The binder covers a mostly helical surface of TsaE, a tRNA threonylcarbamoyladenosine biosynthesis protein. Small alanines lie among long, charged arginines here, beside a loop bearing prolines. The binder is a nanobody that makes contact through its three variable loops (CDR1 to CDR3) and its framework, and residues are numbered sequentially along each chain. All structures and outcomes are computed predictions, not assay results.

Target sequence: MPNINAESPELELAGVVELADDAATARIGAALGAALAPGDAALLLGSLGAGKTALARAAIAARLRMAGRPPEDIPSPTFTLIQVYEADAPIWHADLYRLDGEDEVLELGLDEAFADAIVFVEWPEKLGALAPTRRLELSLTAPAKGGRRLDWRGKGGGWGRVAAVLERAS

Starting binder: QVQLAESGGGLVQPGGSLRLSCSASGGSIDFDFWGWYRQAPGKQRELVASIFSVFDEITNYADSVKGRFTISRDNVEKRVYLEMNNLKPEDTAVYYCNAAIGIDDYWGQGTQVTVSS

In silico complex, binder last:
């Protein structure tokens, strides 16, 4: 059998979105919140202050509103590690910056969340081998000219709807 | 500085109709979400109808109002409307306009709708 690798660059969906300001980050966040589905994991990469939390919070807020939920606070999970929301499906927002290893990831229940929930993970490098093989990678950087640059990649299958949303955001 | 103002509430007999309007002023914000909520005395505030629009427009309605209420918007004038037909006593409530972007929500002061014989 030929080795048809999911890592083939021509088969993976990827792209770049330029984000002029905070409103653009909120808008792309809202669009992602609408497009993601249970079982989707969005891994947010980038330095401190790159806009990862703002993007995740905008996505969660949009999904909660679309589900008709009352407004609620969407705090940063930096100190709580995990925040869980009930929209039309469960949403997990994790910040792993303060974790020391994979054993703590298992204690948080993230491996089960990856199967059943929409999951946003900041500092996903801490997942190590526990990173889901099917994932959306979102890398935020701050160019010298200002604004933000979002580099995205859908690893594994099932990213067509998300890719369509991200491609329209440019 | 964004301010929302509702209008169009009032007293109406069962089976009647009302059209609520909400306008936004005080900025040039492109909202991702417009919603009409309502709250009857002693009850929780509930979403009645909404428009989500980042690229394509998606509307949603509470089951109790489907087929009777229609939400629409005017992007040029930054307005949202709620057409309410075949009104019932259980529709009696204060109706609130909501507009949102990112994590920010903006609310109007509310307009009373009373459906009574």
């Amino acid at each position: 059998m030929p080795n048809i690798n999911a890592e083939s660059p021509e088969l993976e969906l990827a792209g770049v979105v330029e984000l002029a300001d905070d409103a653009a980050t909120a808008r792309i966040g809202a669009a992602l919140g609408a497009a993601l589905a249970p079982g989707d994991a969005a891994l947010l990469l980038g330095s401190l202050g790159a806009g990862k939390t703002a993007l995740a919070r905008a996505a969660i807020a949009a999904r909660l509103r679309m589900a008709g939920r009352p407004p609620e606070d969407i705090p940063s999970p930096t100190f709580t590690l995990i925040q869980v929301y009930e929209a039309d499906a469960p949403i997990w927002h994790a910040d792993l910056y303060r974790l020391d290893g994979e054993d703590e990831v298992l204690e948080l229940g993230l491996d089960e969340a990856f199967a059943d929930a929409i999951v946003f993970v900041e500092w996903p490098e801490k997942l190590g081998a526990l990173a889901p093989t099917r994932r959306l990678e979102l890398s935020l950087t701050a160019p010298a000219k200002g604004g933000r640059r979002l580099d995205w990649r859908g690893k594994g299958g099932g990213w067509g709807r998300v890719a369509a949303v991200l491609e329209r955001a440019s | 500085q964004v301010q929302l103002a509702e209008s169009g509430g009032g007293l109406v007999q069962p089976g009647g109709s009302l059209r609520l309007s909400c306008s936004a002023s005080g900025g040039s914000i492109d909202f991702d979400f417009w919603g009409w909520y309502r709250q009857a005395p002693g009850k929780q505030r509930e979403l009645v109808a909404s428009i989500f629009s980042v690229f394509d427009e998606i509307t949603n309605y509470a089951d109790s109002v489907k087929g009777r209420f229609t939400i629409s918007r005017d992007n040029v004038e930054k307005r949202v409307y709620l057409e309410m037909n075949n009104l019932k006593p259980e529709d009696t409530a204060v109706y609130y306009c909501n507009a949102a972007i990112g994590i920010d929500d903006y609310w109007g002061q509310g307009t009373q709708v009373t459906v009574s014989s």

## Variant 1: I58G, I103V

Ile58 in CDR2 grazes target Met66, and Ile103 in CDR3 rests against target Arg57. The I58G, I103V variant shows poorer predicted binding than the start. Val103 still meets Arg57, but Gly58 has no lasting contact, and binder Asp32 and Val54 lose their polar links to target Arg27. Glycine may loosen CDR2, though the two mutations cannot be separated.

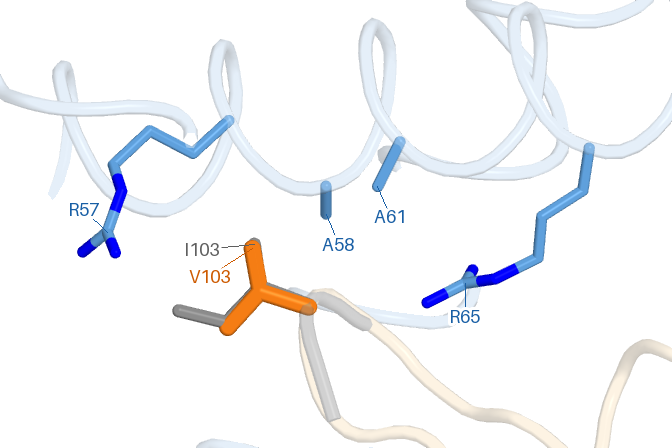
I103V near target Arg57 and Arg65, with the old side chain gray, the new one orange and target residues blue. Dashes in these pictures mark polar contacts in a single prediction; the text goes by what most predictions agree on, which may be fewer bonds.

## Variant 2: V54L, D56E

In CDR2, Val54 touches target Ala31 and makes a backbone hydrogen bond to target Arg27, while Asp56 forms a salt bridge with target Arg168. Modeled together, V54L and D56E appear to impair binding. Leu54 lies against target Ala30 and Ala31 without the hydrogen bond, and Glu56 finds no stable partner. Both mutations keep the chemistry but add length, suggesting that reach matters here.

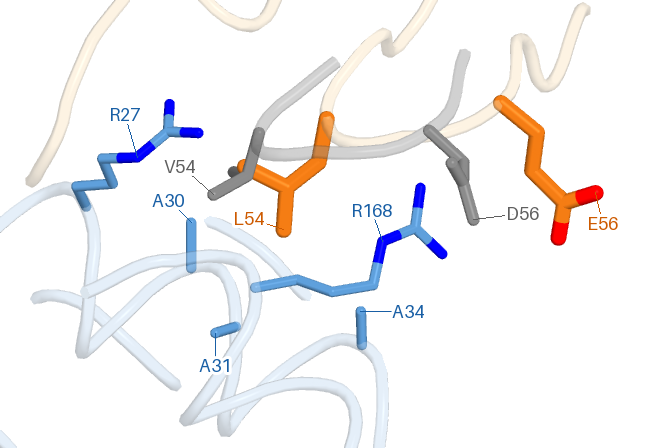
V54L and D56E beside target Arg27, Ala30, Ala31 and Arg168.

## Variant 3: F55I, D104T

Phe55 in CDR2 spans target Ala31, Val165, Arg168 and Ala169, while Asp104 in CDR3 only brushes target Arg65. F55I with D104T is likely detrimental relative to the start. Ile55 keeps those partners except Ala31, and Thr104 stays peripheral. The lost reach or the lost charge could contribute, but the contacts do not settle which.

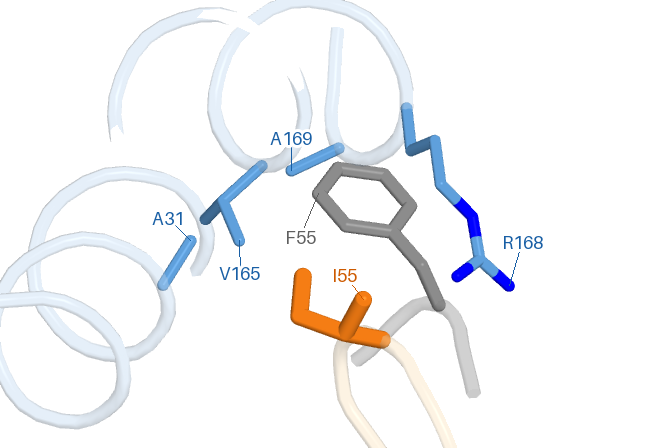
F55I among target Ala31, Val165, Arg168 and Ala169.

## Variant 4: I101V, G102S

In CDR3, Ile101 skims target Ala26, and Gly102 makes a backbone hydrogen bond to target Arg65. Once I101V and G102S are made, the binder is predicted to bind more tightly, and both are carried forward. Ser102 preserves the bond, Val101 brushes Arg65, and binder Phe52 gains target Ala62. Serine may steady the loop, being less flexible than glycine. Binder Asp32 loses its salt bridge to target Arg27, so that pairing seems dispensable.

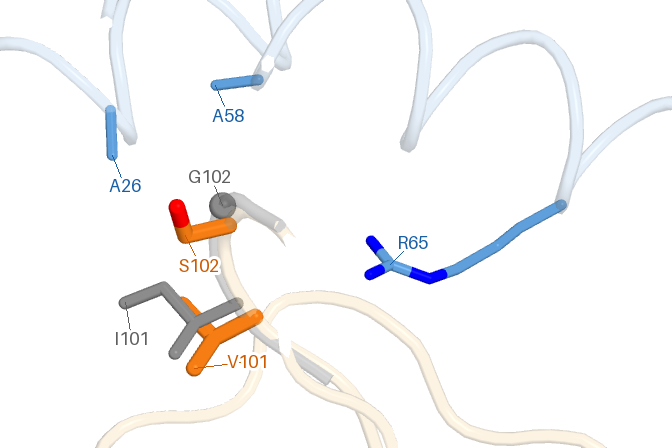
I101V and G102S near target Ala26, Ala58 and Arg65.

## Variant 5: F55D, I103L

Binder Phe55 still covers the patch around target Ala31 and Val165, and binder Ile103 leans on target Arg57. If tested, F55D with I103L should come out far behind the best design so far. No reliable bound arrangement emerges, so there are no new contacts to read. Burying aspartate against largely nonpolar surface is a plausible cost, although leucine may share the blame.

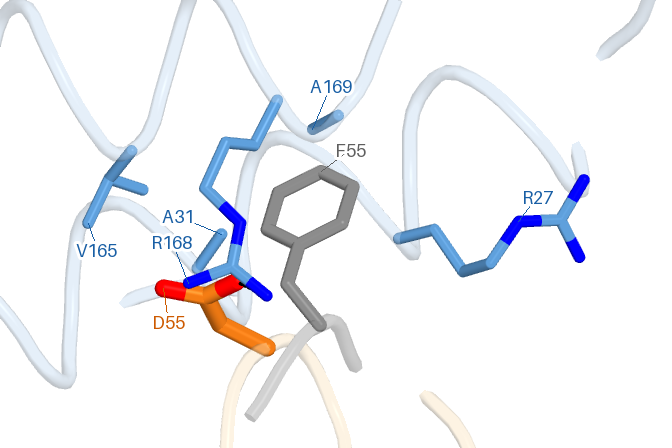
F55D with target Arg27, Ala31, Val165, Arg168 and Ala169.

## Variant 6: F52L, V54A

In CDR2, Phe52 covers target Ala30, Ala34, Ala62 and Met66, and Val54 sits against target Arg27 and Ala31. For this binder, F52L with V54A greatly helps predicted binding, and both are kept.

Leu52 makes only glancing contact, and Ala54 retains Ala31. Binder Phe55 trades target Val165 for Arg27 and Ile28, while in the framework Tyr37 gains target Pro70 and Trp107 leaves target Pro71. Smaller side chains may let the binder settle better against the alanine-rich helix, even though they touch less themselves.

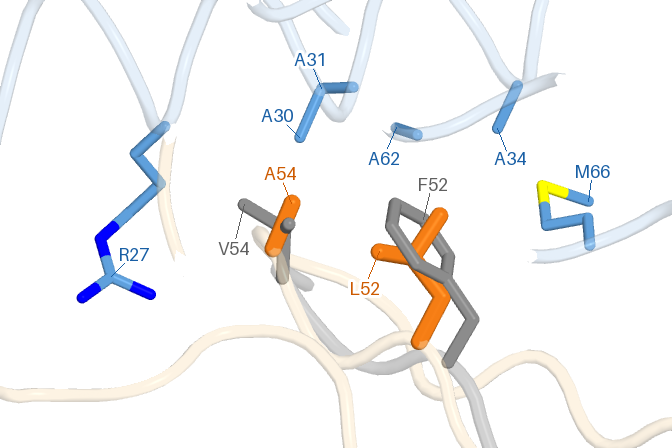
F52L and V54A facing target Arg27, Ala30, Ala31, Ala34 and Met66.

## Variant 7: F55I, A100S, D104K

Binder Phe55 now touches target Arg27, Ile28, Ala31 and Ala169. In CDR3, Ala100 lies against target Arg65, which Asp104 grazes. The F55I, A100S, D104K variant shows much poorer computed binding. Ile55 exchanges Ile28 for target Val165 and Arg168, Ser100 hydrogen-bonds to Arg65, and Lys104 remains marginal. A positive lysine near that arginine may be unfavorable, though its effect is not isolated.

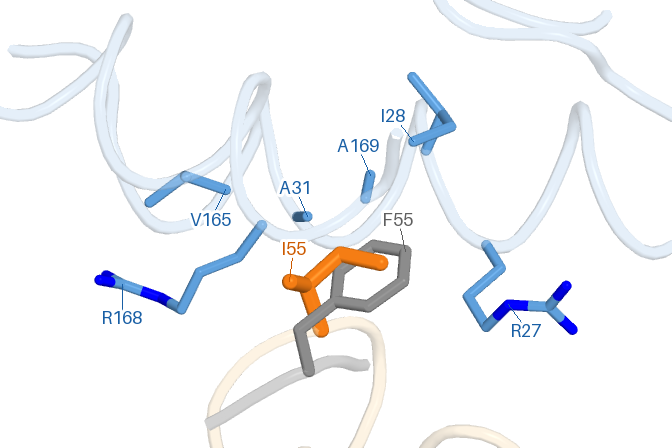
F55I beside target Arg27, Ile28, Val165 and Arg168.

## Variant 8: D30P, F55V, I103V

Asp30 in CDR1 has no regular partner, binder Phe55 reaches target Arg27 and Ile28, and binder Ile103 meets target Arg57. The modeled combination of D30P, F55V and I103V appears to impair binding severely. Val55 covers target Ala31, Val165, Arg168 and Ala169, Val103 keeps Arg57, and Pro30 just reaches target Ala23. Framework Tyr37 and Trp107 both leave target Pro70. Proline restricts the backbone and might distort CDR1, shifting how the binder sits.

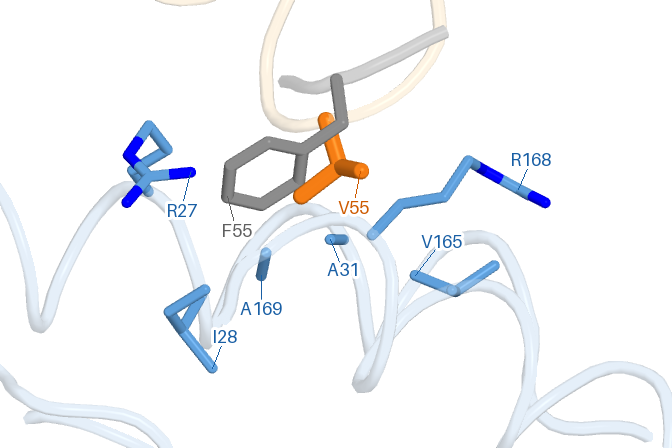
F55V among target Arg27, Ile28, Ala31 and Val165.

## Variant 9: A100Q, I103M

Binder Ala100 and Ile103 rest on target Arg65 and Arg57, respectively. A100Q with I103M is likely very detrimental relative to the best design so far. The binder cannot be placed with confidence, so any reason is tentative: long, flexible side chains may crowd CDR3 off the helix.

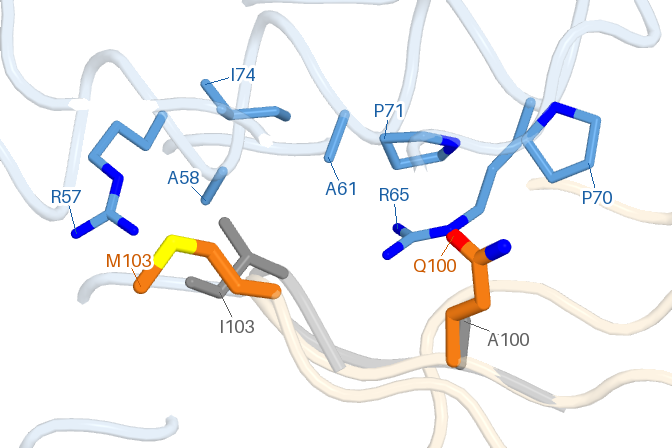
A100Q and I103M, laid onto the earlier design's pose, near target Arg57, Arg65 and Ile74.

## Variant 10: F33R, I58W

Phe33 in CDR1 lies against target Arg65 and Met66, and binder Ile58 lightly touches target Ala34 and Met66. With F33R and I58W in place, the binder is expected to bind far more loosely. Again there is no trustworthy model of the complex. The new arginine could repel target Arg65, and tryptophan could be too bulky.

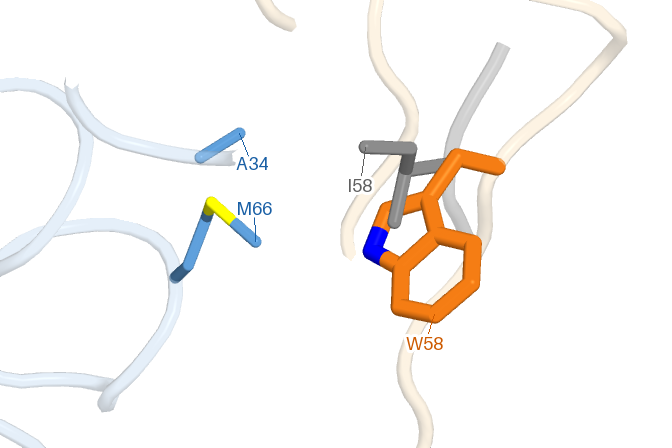
I58W, laid onto the earlier design's pose, beside target Ala34 and Met66.

## Variant 11: D32T, F55V, I103V

Asp32 in CDR1 now only skims target Ala26, Arg27 and Ala30, while binder Phe55 and Ile103 retain their places by target Ile28 and Arg57. If tested, D32T with F55V and I103V should come out ahead of the best design so far, and all three are carried forward.

Thr32 settles against Arg27 and Ala30, Val55 covers target Ala31, Val165, Arg168 and Ala169, and Val103 adds target Ile74. Variant 8 has the same parent and the same two valines, so the difference lies in CDR1. Gaining threonine, avoiding proline or both could explain it.

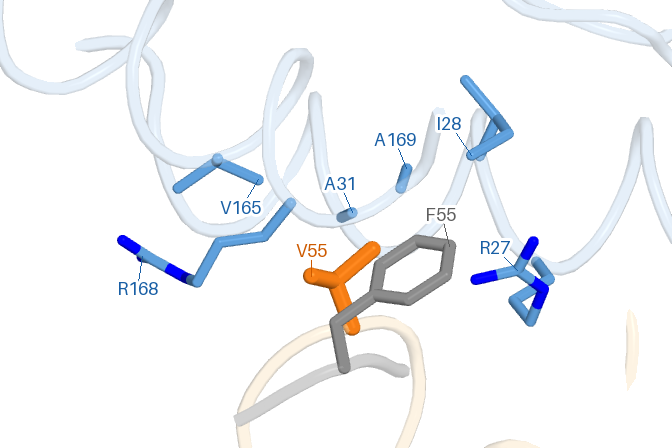
F55V against target Ala31, Val165, Arg168 and Ala169.

## Variant 12: T32Y, V103D

Binder Thr32 contacts target Arg27 and Ala30, and binder Val103 contacts target Arg57 and Ile74. For this binder, T32Y with V103D hinders predicted binding. Tyr32 keeps Ala30 and hydrogen-bonds to target Arg65, and Asp103 forms a salt bridge with Arg57, but their packing against Arg27 and Ile74 is gone. Polar groups must shed water to pair, and the new bonds may not repay that cost.

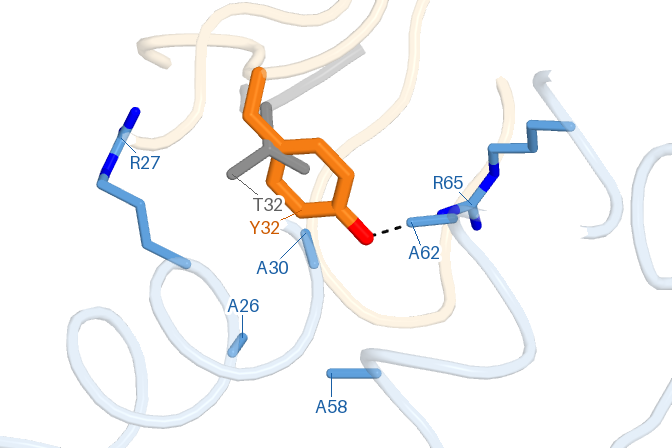
T32Y near target Arg27, Ala30 and Arg65.

## Variant 13: A100N, S102M, D105T

Target Arg65 is held by binder Ala100 through packing, Ser102 through a backbone hydrogen bond and Asp105 through a salt bridge. The A100N, S102M, D105T variant shows much poorer predicted binding. All three new residues hydrogen-bond to Arg65, and Met102 adds target Ala26, Arg57 and Ala58. However, the salt bridge disappears and binder Ala54 leaves target Ala30 and Ala31, losses that probably outweigh the gains.

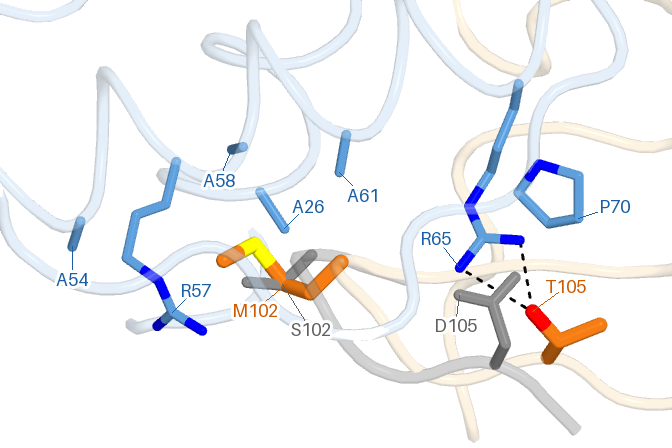
S102M and D105T with target Ala26, Arg57, Ala58 and Arg65.

## Variant 14: F33Y, A54I, D56M

Binder Phe33 rests on target Arg65, binder Ala54 fits against target Arg27, Ala30 and Ala31, and binder Asp56 pairs with target Arg168. Modeled together, F33Y, A54I and D56M appear to weaken binding greatly. Tyr33 adds a hydrogen bond to the backbone of Arg65, but Ile54 loses Arg27, and Met56 touches Arg168 without a charge to pair. Binder Val55 also loses target Ala31 and Val165. As in variant 2, bulk at position 54 and a broken salt bridge are the likely costs.

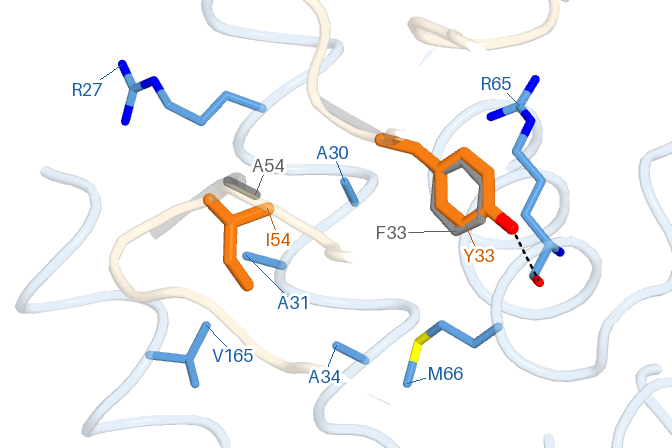
A54I and F33Y near target Arg27, Ala30, Ala31 and Arg65.

## Variant 15: V101Q, D104Y

Binder Val101 and Asp104 both graze target Arg65, and Val101 also brushes target Ala26. V101Q with D104Y is likely detrimental relative to the best design so far. Gln101 makes fuller contact with Ala26, and Tyr104 stays at the margin. These contacts do not explain the decline.

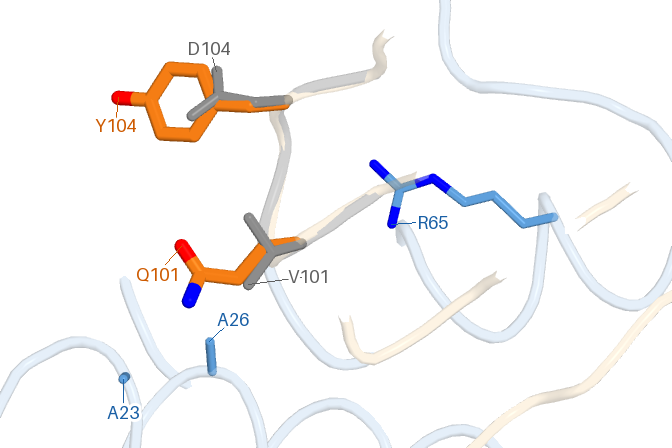
V101Q and D104Y beside target Ala23, Ala26 and Arg65.

## What the target wants

The best design overall is variant 11, predicted to bind far better than the start, with a confidently modeled interface. It carries D32T, F52L, V54A, F55V, I101V, G102S and I103V.

Final binder: QVQLAESGGGLVQPGGSLRLSCSASGGSIDFTFWGWYRQAPGKQRELVASILSAVDEITNYADSVKGRFTISRDNVEKRVYLEMNNLKPEDTAVYYCNAAVSVDDYWGQGTQVTVSS

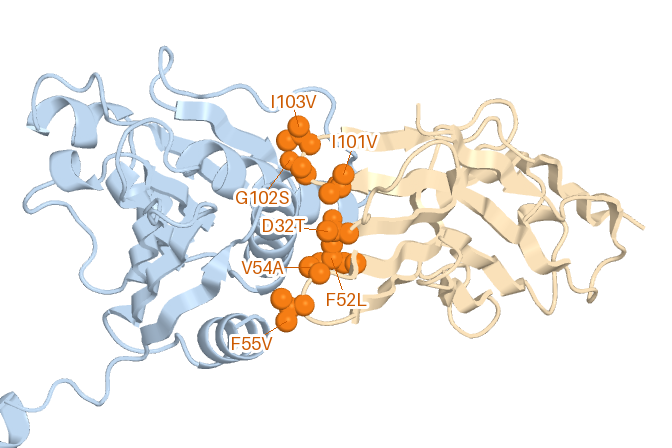
The final complex, with the target pale blue, the binder pale orange and side chains that differ from the start as orange spheres.

The predictions favor compact side chains against these helices: binder Thr32 and Ala54 by target Arg27 and Ala30, leucine at binder position 52, Val55 by target Val165 and Ala169, and Val103 against target Arg57 and Ile74. They also favor surrounding target Arg65 with the binder's aromatic Phe33, small Ala100, the Ser102 backbone and acidic Asp105, and pairing binder Asp56 with target Arg168. Framework Tyr37, Leu47 and Trp107 supply hydrophobic cover for the target loop at Gly68 and Pro70.

The predictions disfavor variants with more bulk at binder positions 54 or 100, aspartate at 55 or 103, proline at 30, positive charge near target Arg65, or either remaining salt bridge removed. Because the mutations come in groups, each preference is an inference. Together they suggest that a close fit suits this surface better than extra hydrogen bonds.